# Nanobody substitutions against a Senegalimassilia aminotransferase-family enzyme

The target is an aminotransferase class I/II-fold pyridoxal phosphate-dependent enzyme from Senegalimassilia.

Target sequence: MLVSQFTKERLGAASAVAASLECRFGTSYVASDVVMAAGADSAINAFMDAVLEPGDEVVSFAPCCQTYRALVEDRGARLVEVPLDEETMLPDFVALECMLTSRTKLAIVSVPSDSSAMAYPEAVADGIAGALFRAQRAFGRTILLLADEAHRDMTNDGAQNPWWPAFYRNSAVVRTSDVSASVAGEPAGYVALTPEMAGRGDVVAGIRCALREANAAYAPAMAQRVTVLPSAAASPIPFAARFAS

Starting nanobody, numbered sequentially along the chain: QVQLVESGGGSVQAGGSLRLSCAASGTTSKPYAYGWFRQAPGKEREGVAALNTYTGSTYYADSVKGRFTVSLDNAKNTVYLQMNSLKPEDTALYYCAASYHGGAMALDPEYYEYWGQGTQVTVSA

The predicted pose of the binder on its target:
């Protein structure tokens, strides 16, 4: 495959994704808001490479997949998990407000990992977005939200989590693409940045840079190193020693 | 820059109806939420109704629930507040507001960045 044809295929896929997202969710993406990746895990890793720096904090919501902790910590950032309110089994908003700091860079939300978990009500999404907005004003720093939607269409119930771009401008979604497939025949992934995200252009550039480095250096190994390896607890060997760049 | 212009205020007797309008201009971006707020003399500004522009969800203060309806005409970028069964305690200066950041808490003015100048509603006994 020629580099020129590979680039054309990614631009065509991004345009198709943008149209599909607008049709389904009403958010007016254009192709430049969408960055195609080999899979959803590759997209998540590239996004984190683009936005996280050592000392940053990342907020997640219980129950949080241990995979996110490893990914966040690999970038020198710290993951802080908002507990559930024991009566509602939804995020504890008092805890959330207390856990947001001047170091908070990113909030991660995802489809709950077990079959007993419920989709968030709209009021919960509005409340989380409100807390992030207040923290942005209080600390003078943009806080991004990453919605991991790789499994949105694979849940058994008809209920789905809210469409996060409708609630928070500084959000990005990661999904698998139904309009393109990866080289290995798996569904391609992508990250779609809300069109009016603060600093969107720099984030897009950072994601593309991270993906080019992964493809150029060790395409098979890089696909394994950043997305598919279990948390550091499952492998005692430090991953940083494998990925000196 | 976003500009919000309210209209439709006026005087009405208790039990009457009014429809307020708010035309939004000055940007091509759709706000995440519109809100209606009111302030009676000597009182704090309070939320009345809100609408999330992406989901269409609406929120109402308990004091107006069932009597007021907020709606949006996307084609005209105009939000409406239909006020029925008006009471003297509804007398206030009514403000339209817009939020371009997600997470506008229903009826919380701290989440709204842009405000109109207000339109007076007076309800006589």
């Amino acid at each position: 495959m020629l580099v020129s044809q590979f680039t054309k295929e990614r631009l065509g896929a991004a345009s198709a994704v943008a149209a599909s997202l607008e049709c389904r969710f009403g958010t007016s993406y254009v192709a430049s808001d969408v960055v195609m990746a080999a899979g959803a895990d590759s997209a998540i890793n590239a996004f984190m490479d683009a936005v996280l720096e050592p000392g940053d904090e990342v907020v997640s919501f219980a129950p949080c997949c241990q995979t996110y902790r490893a990914l966040v910590e690999d970038r020198g950032a710290r993951l802080v998990e908002v507990p559930l309110d024991e009566e509602t089994m939804l995020p504890d908003f008092v805890a959330l407000e207390c856990m947001l700091t001047s170091r908070t860079k990113l909030a991660i939300v995802s489809v709950p990992s077990d079959s007993s978990a419920m989709a968030y009500p709209e009021a919960v999404a509005d409340g989380i977005a409100g807390a992030l907005f207040r923290a942005q004003r209080a600390f003078g720093r943009t806080i991004l939200l990453l919605a991991d939607e790789a499994h949105r269409d694979m849940t058994n119930d008809g209920a789905q989590n809210p469409w996060w771009p409708a609630f928070y401008r500084n959000s990005a979604v990661v999904r698998t693409s139904d309009v393109s497939a990866s080289v290995a025949g798996e569904p391609a992934g992508y990250v779609a940045l809300t069109p009016e995200m603060a600093g969107r252009g720099d984030v897009v550039a950072g994601i593309r840079c991270a993906l080019r480095e992964a493809n150029a250096a060790y395409a098979p190994a890089m696909a394994q190193r950043v997305t598919v390896l279990p948390s550091a607890a499952a492998s005692p060997i430090p991953f940083a020693a494998r990925f000196a760049s | 820059q976003v500009q919000l212009v309210e209209s439709g205020g006026g005087s009405v007797q208790a039990g009457g109806s009014l429809r307020l309008s708010c035309a939004a201009s000055g940007t091509t971006s759709k706000p995440y939420a519109y809100g209606w707020f009111r302030q009676a003399p000597g009182k704090e500004r309070e939320g009345v109704a809100a609408l999330n522009t992406y989901t269409g969800s609406t929120y109402y203060a308990d004091s107006v629930k069932g009597r007021f309806t907020v709606s949006l005409d996307n084609a005209k970028n105009t939000v409406y507040l239909q006020m029925n069964s008006l009471k003297p305690e509804d007398t206030a200066l009514y403000y339209c507001a817009a939020s371009y950041h997600g997470g506008a808490m229903a009826l919380d003015p701290e989440y709204y960045e842009y405000w109109g100048q207000g339109t007076q509603v007076t309800v006589s006994a």

All structures and binding effects here are computed rather than measured, and may be mistaken.

## Step 1: tyrosine 59 to glycine, methionine 105 to arginine, tyrosine 111 to phenylalanine

With these three substitutions, the nanobody is predicted to bind more tightly. In its CDR3, Met105 lies against the target's Asp126 and Gly127. Arg105 instead offers Asp126 a complementary charge, forming a salt bridge and a backbone hydrogen bond, and also contacts the target's Glu122.

Without a hydroxyl, binder Phe111 loses the hydrogen bond to the target's Gly130 backbone but still rests on Phe133. Gly59 in CDR2 gives up only a faint contact. The salt bridge plausibly helps, although its effect is not isolated. This variant becomes the parent sequence.

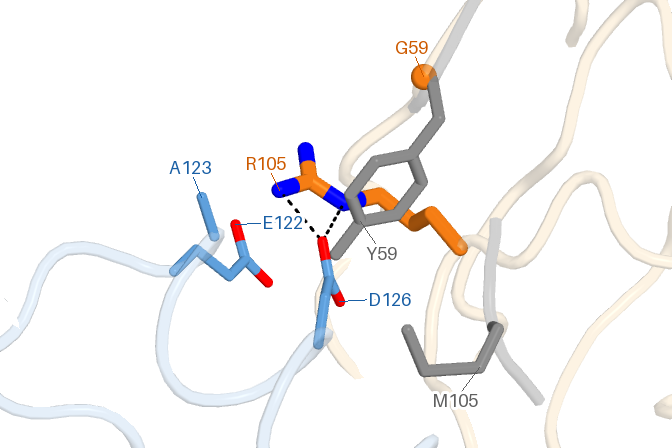
Methionine 105 to arginine and tyrosine 59 to glycine near target Glu122, Ala123 and Asp126, with the old binder overlaid on the new pose (old side chains gray, new orange, target blue). Dashes in these pictures mark polar contacts in a single prediction; only those that persist from model to model count as bonds in the text.

## Step 2: asparagine 52 to arginine

This CDR2 substitution makes the modelled interaction much weaker. Binder Asn52 hydrogen-bonds to the backbone of the target's Ala166, whereas the arginine variant cannot be placed reliably. A long, charged side chain probably fits poorly where a short amide reaches the main chain. The parent sequence stays.

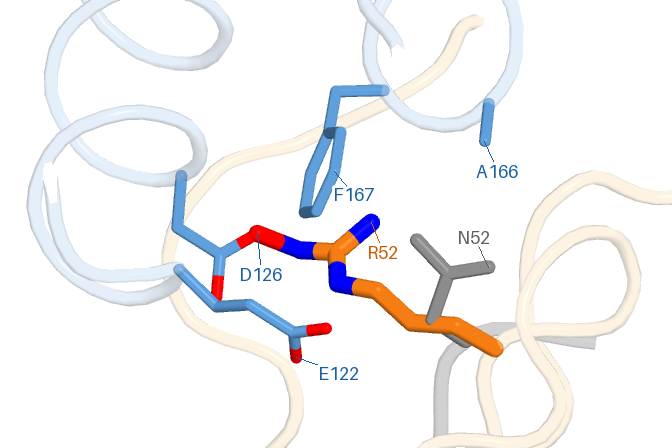
Asparagine 52 to arginine, with target Glu122, Asp126, Ala166 and Phe167.

## Step 3: tyrosine 32 to arginine, asparagine 52 to leucine, glycine 103 to valine

The combination is expected to be a far weaker binder, and is dropped. Binder Tyr32, in CDR1, contacts the target's Ala166 and Arg169 and hydrogen-bonds to Glu196. Binder Asn52 and Gly103 both bond to the target's backbone at Ala166, with Gly103 also reaching Phe167. All three loops thus change around one patch, and with no dependable pose, the blame cannot be divided.

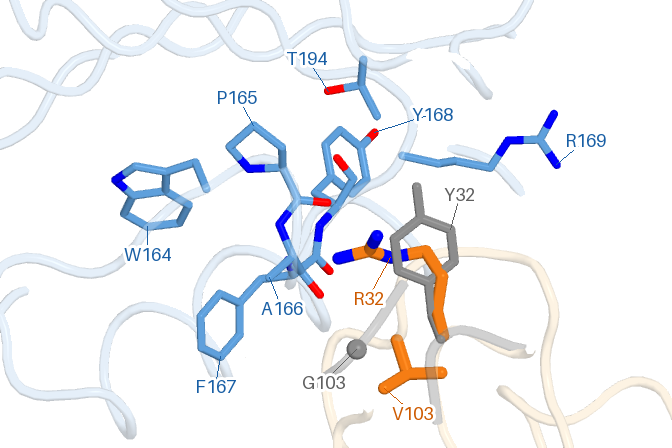
Tyrosine 32 to arginine and glycine 103 to valine, overlaid on the parent's pose near target Ala166, Phe167 and Arg169.

## Step 4: glycine 102 to histidine

This single CDR3 substitution is predicted to be very harmful. Binder Gly102 only grazes the target's Phe167, Tyr168 and Arg169, yet histidine leaves the complex without a credible arrangement. There may be no room for a side chain, or the loop may need backbone angles that glycine adopts most easily. Glycine is retained.

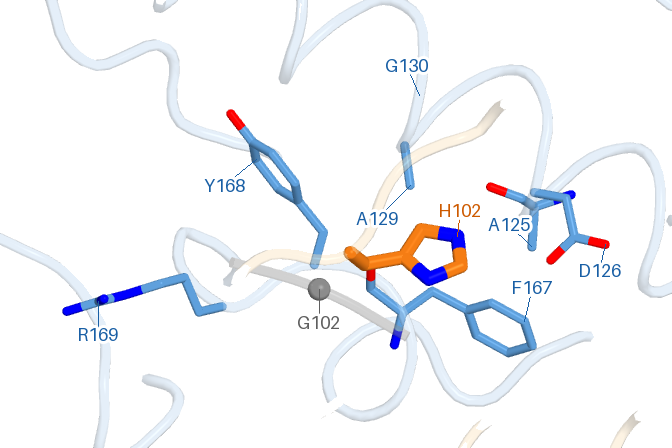
Glycine 102 to histidine, overlaid on the parent's pose among target Asp126, Phe167, Tyr168 and Arg169.

## Step 5: glycine 59 to tyrosine, tyrosine 112 to isoleucine

The pair underperforms badly in silico and is not kept. Neither binder residue touches the target consistently in the parent sequence, so contacts do not explain why the pose becomes uncertain. Since the starting nanobody accommodates Tyr59, suspicion falls on the β-branched Ile112, which might disturb the base of CDR3, but it is not tested alone.

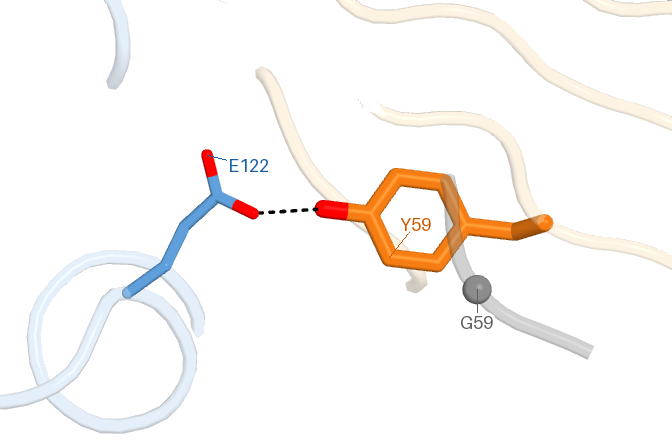
Glycine 59 to tyrosine, with target Glu122.

## Step 6: alanine 33 to glycine, tyrosine 54 to arginine, tyrosine 112 to histidine

Together these substitutions strengthen the modelled interaction, giving a new parent sequence. In CDR2, Arg54 preserves the tyrosine's contact with the target's Ala166 and adds a salt bridge to Glu196. Arginine suits such a site, with a hydrocarbon stem for packing and a charged tip for the carboxylate.

Binder positions 33 and 112 make no lasting target contact before or after. Elsewhere, binder Tyr32 regains a hydrogen bond to the target's Pro165 backbone that was lost in step 1, while a few contacts with Glu122 and Asp126 disappear. Arg54 is the likeliest contributor, though the three effects are not separated.

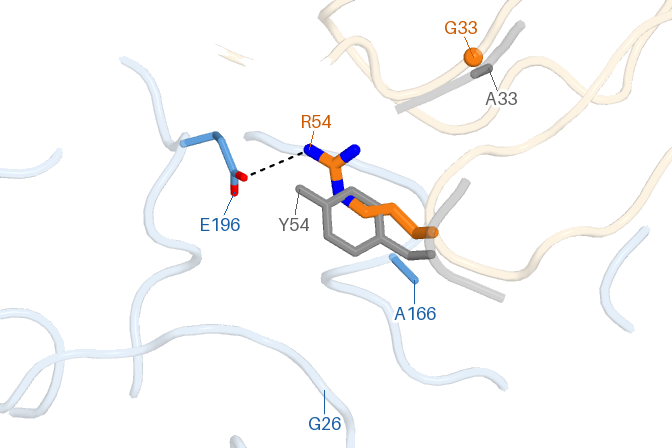
Tyrosine 54 to arginine and alanine 33 to glycine, with target Gly26, Ala166 and Glu196.

## Step 7: serine 57 to glycine, tyrosine 100 to phenylalanine, arginine 105 to tryptophan

This set is predicted to be harmless but brings no clear gain, so the parent sequence stands. In CDR2, Gly57 loses serine's hydrogen bond to the target's Glu122. In CDR3, Trp105 lies against the target's Asp126 in place of the salt bridge, and Phe100 brushes Arg169 as the tyrosine does. Binder Phe111 gains contact with the target's Arg134. Added packing may offset the lost polar bonds, or those bonds may matter little.

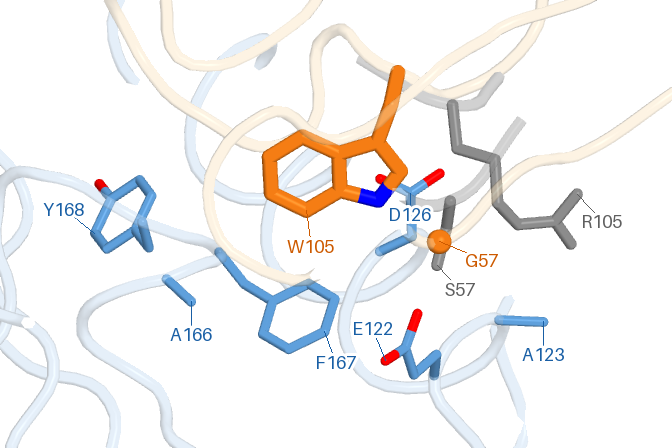
Arginine 105 to tryptophan and serine 57 to glycine, with target Glu122, Ala123 and Asp126.

## Step 8: histidine 101 to tyrosine

The variant is predicted to bind more weakly and is set aside. Either ring at this CDR3 position rests against the target's Phe133 and Arg169, with the same main-chain hydrogen bond to Arg169. The visible loss is distant, as binder Tyr32 stops packing against the target's Glu196. In this pose the larger ring may nudge the binder without gaining a partner, although the contacts explain little.

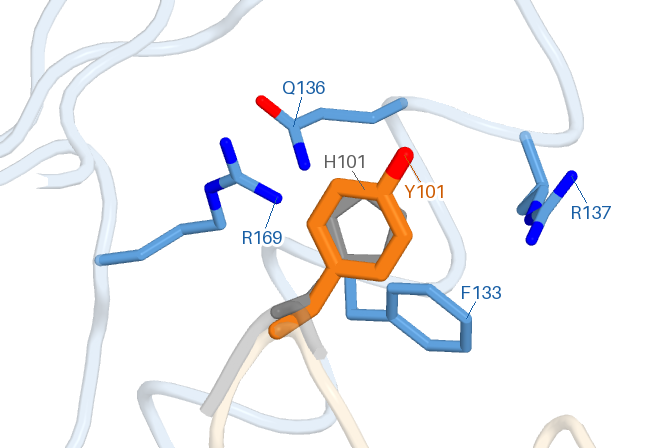
Histidine 101 to tyrosine, with target Phe133, Gln136, Arg137 and Arg169.

## Step 9: arginine 105 to lysine, phenylalanine 111 to histidine, glutamate 113 to leucine

These CDR3 substitutions sharply weaken the modelled interaction and are discarded. In the parent sequence, Arg105, Phe111 and Glu113 meet the target's helical Asp126, Gly130 and Phe133, respectively. Lysine keeps the charge, but histidine is smaller and more polar than phenylalanine and may cover the helix poorly. The variant's placement is too uncertain to test that idea.

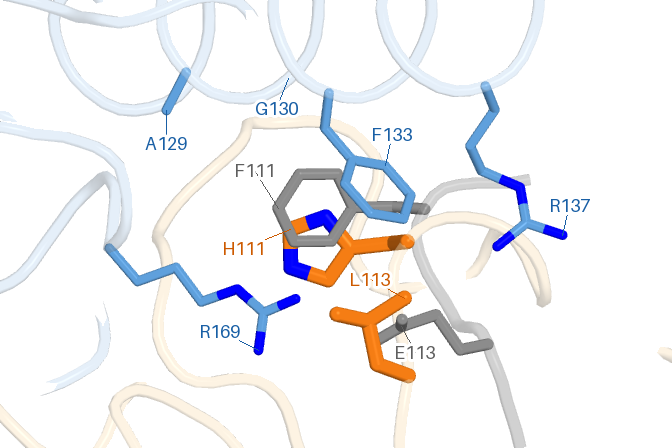
Phenylalanine 111 to histidine and glutamate 113 to leucine, with target Gly130, Phe133 and Arg137.

## Step 10: threonine 55 to serine, serine 57 to lysine, glycine 102 to lysine

A much weaker binder is expected from this trio, and the parent sequence is unchanged. Binder Thr55 ordinarily touches the target's Phe167 and binder Ser57 bonds to Glu122, but no trustworthy complex emerges after substitution. Given step 4, the loss of binder Gly102 could be enough, though the CDR2 changes may contribute.

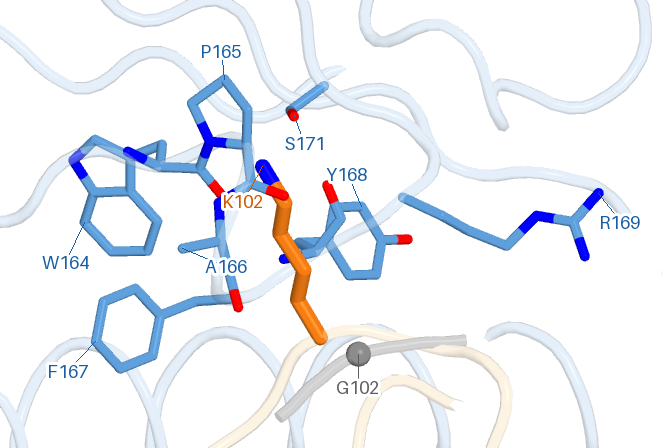
Glycine 102 to lysine, overlaid on the parent's pose near target Phe167, Tyr168 and Arg169.

## Step 11: tyrosine 32 to leucine, asparagine 52 to leucine, arginine 54 to alanine

The variant falls far below the parent sequence in silico and is not carried forward. Binder Tyr32 spans the target's Ala166 through Arg169 and bonds to the Pro165 backbone, while binder Asn52 and Arg54 bond to Ala166 and Glu196, respectively. Aliphatic side chains can supply none of these polar links, which may be why no convincing pose remains.

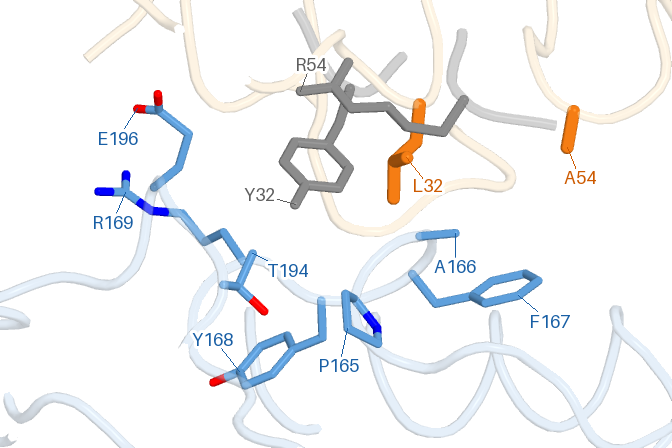
Tyrosine 32 to leucine and arginine 54 to alanine, with target Pro165, Ala166, Arg169 and Glu196.

## Step 12: histidine 101 to tyrosine, glycine 103 to arginine, glutamate 113 to valine

Predicted binding is far weaker, so the parent sequence remains. Binder His101 and Gly103 make main-chain hydrogen bonds with the target's Arg169 and Phe167, and binder Glu113 touches Phe133. The variant's orientation is unresolved. Tyr101 alone costs less in step 8, which suggests further damage from bulky Arg103 at a close backbone approach, from Val113, or from both.

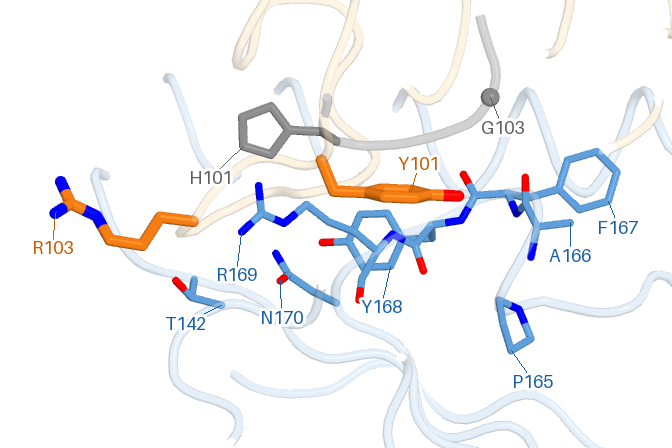
Glycine 103 to arginine and histidine 101 to tyrosine, overlaid on the parent's pose near target Phe167, Tyr168 and Arg169.

## Step 13: glycine 103 to alanine, arginine 105 to proline, aspartate 108 to glutamate

This CDR3 combination is predicted to be severely harmful and is rejected. Binder Ala103 keeps the backbone bond to the target's Phe167 and even adds packing there. However, Pro105 forfeits the salt bridge to the target's Asp126, and Glu108, despite its conserved charge, loses the one to Arg134. Step 7 tolerates losing the first bridge, so proline's backbone constraint or the second loss may matter more, and Ala103 is not cleared either.

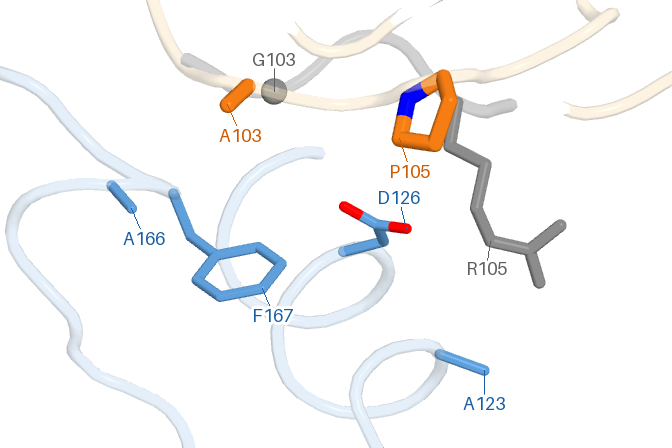
Glycine 103 to alanine and arginine 105 to proline, with target Asp126, Ala166 and Phe167.

## Step 14: threonine 55 to valine, serine 57 to tyrosine, glycine 102 to glutamate

Here the modelled interaction gets much weaker, and the substitutions are abandoned. No reliable pose shows whether the CDR2 contacts with the target's Phe167 and Glu122 survive. Binder position 102 has now fared poorly with histidine, lysine and glutamate, suggesting a problem of space or loop shape rather than charge, although only histidine is tested alone.

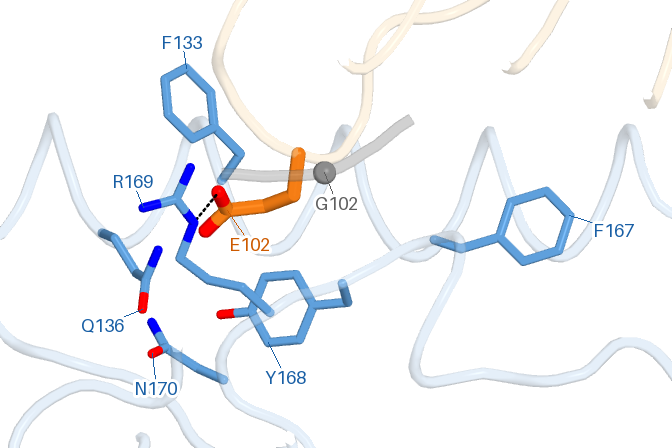
Glycine 102 to glutamate, with target Phe133, Phe167, Tyr168 and Arg169.

## Step 15: glycine 59 to tyrosine, histidine 101 to tyrosine

The pair outperforms the parent sequence in silico and replaces it. The nanobody shifts on the target. Whereas binder His101 bonds to the Arg169 backbone, Tyr101 lies across the target's Gly130 and Phe133 and hydrogen-bonds to Asp126. Glycine leaves a helix surface open to a ring, and a carboxylate is a good partner for a hydroxyl.

Binder Ser29, Tyr100 and Ala104 gain contacts with the target's Glu196, Arg169 and Asp126, respectively, while binder Asn52, Thr55 and Ser57 lose theirs. Because Tyr101 alone underperforms on the same parent, Tyr59 makes the difference in this context. It has no persistent target contact and may act by supporting the binder's loops.

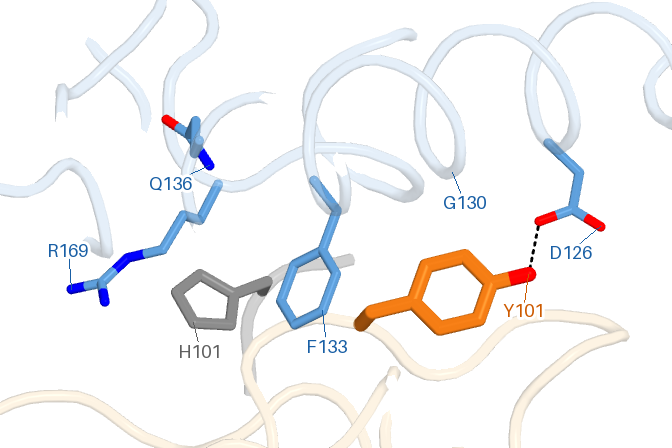
Histidine 101 to tyrosine, with target Asp126, Gly130, Phe133 and Arg169.

## Step 16: lysine 30 to arginine, phenylalanine 111 to tyrosine

These substitutions give what is expected to be a weaker binder, and neither is kept. Either basic residue at CDR1 position 30 only skims the target's Glu196. Binder Tyr111 covers the target's Gly130, Phe133 and Arg134 as phenylalanine does, but its hydroxyl gains no bond. Nearby, binder Glu110 loses packing against the target's Arg134, and binder His112 loses a backbone hydrogen bond to Arg137. The hydroxyl may displace this part of CDR3, though Arg30 could share responsibility.

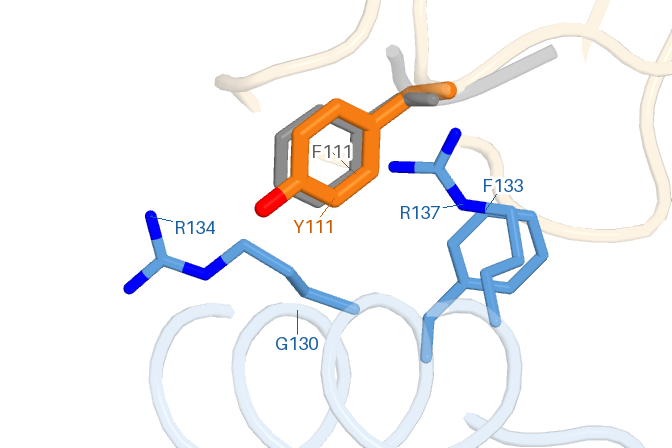
Phenylalanine 111 to tyrosine, with target Gly130, Phe133, Arg134 and Arg137.

## Step 17: proline 31 to phenylalanine

This CDR1 substitution is predicted to be helpful and is adopted. Neither residue makes sustained contact with the target, so the contacts offer no explanation. Removing proline's constraint might let the neighboring binder Tyr32 settle more favorably.

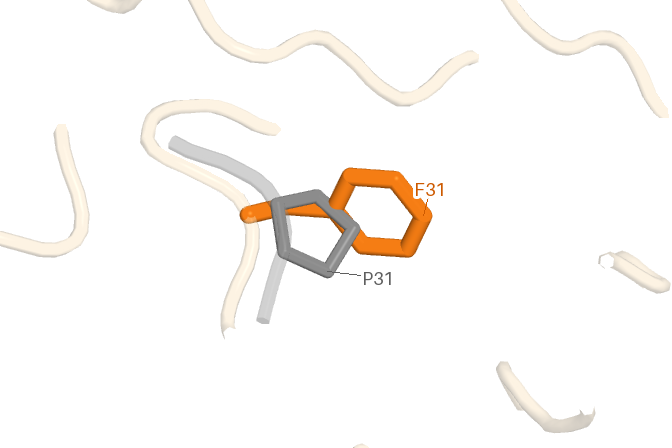
Proline 31 to phenylalanine, with no target residue close enough to be drawn.

## What the predictions favor at this site

The best design is the step 17 variant, which has a confidently modelled interface and is predicted to bind far more tightly than the starting nanobody. It carries Phe31, Gly33, Arg54, Tyr101, Arg105, Phe111 and His112.

Final sequence: QVQLVESGGGSVQAGGSLRLSCAASGTTSKFYGYGWFRQAPGKEREGVAALNTRTGSTYYADSVKGRFTVSLDNAKNTVYLQMNSLKPEDTALYYCAASYYGGARALDPEFHEYWGQGTQVTVSA

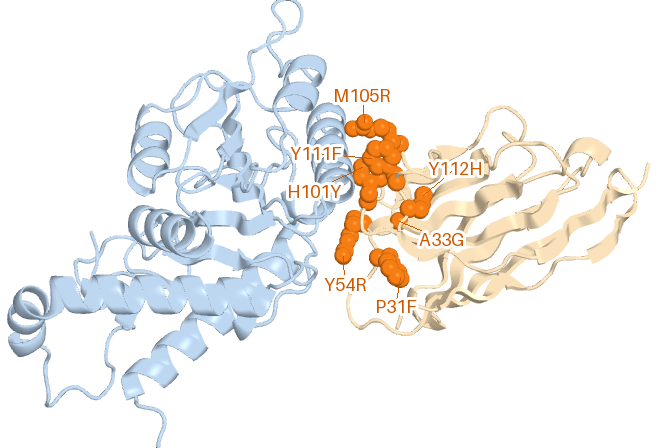
The final complex, with the target pale blue, the binder pale orange and side chains that differ from the start as orange spheres.

The predictions favor aromatic side chains on two patches. Binder Tyr32 covers the target's Ala166 through Arg169 and bonds to the Pro165 backbone, with binder Tyr100 also against Arg169. On the target's helix, binder Tyr101 and Phe111 cover Gly130 and Phe133, with Glu113 also against Phe133. Position 101 benefits from a hydroxyl that reaches the target's Asp126, but only when accompanied by Tyr59, while position 111 appears to prefer a plain ring.

Complementary charges surround these patches: binder Arg54 pairs with the target's Glu196, and binder Glu110 with Arg134. Binder Arg105 ends up paired with the target's Glu97, though close to the like charge of Arg134, leaving Asp126 to Tyr101 and the backbone of binder Ala104.

The clearest things to avoid are a bulky residue in place of Gly102 and arginine at position 52, both tested before the pose shifts. Replacing Tyr32 or Gly103, or introducing Pro105 or Ile112, also appears risky, although that evidence comes only from combined substitutions.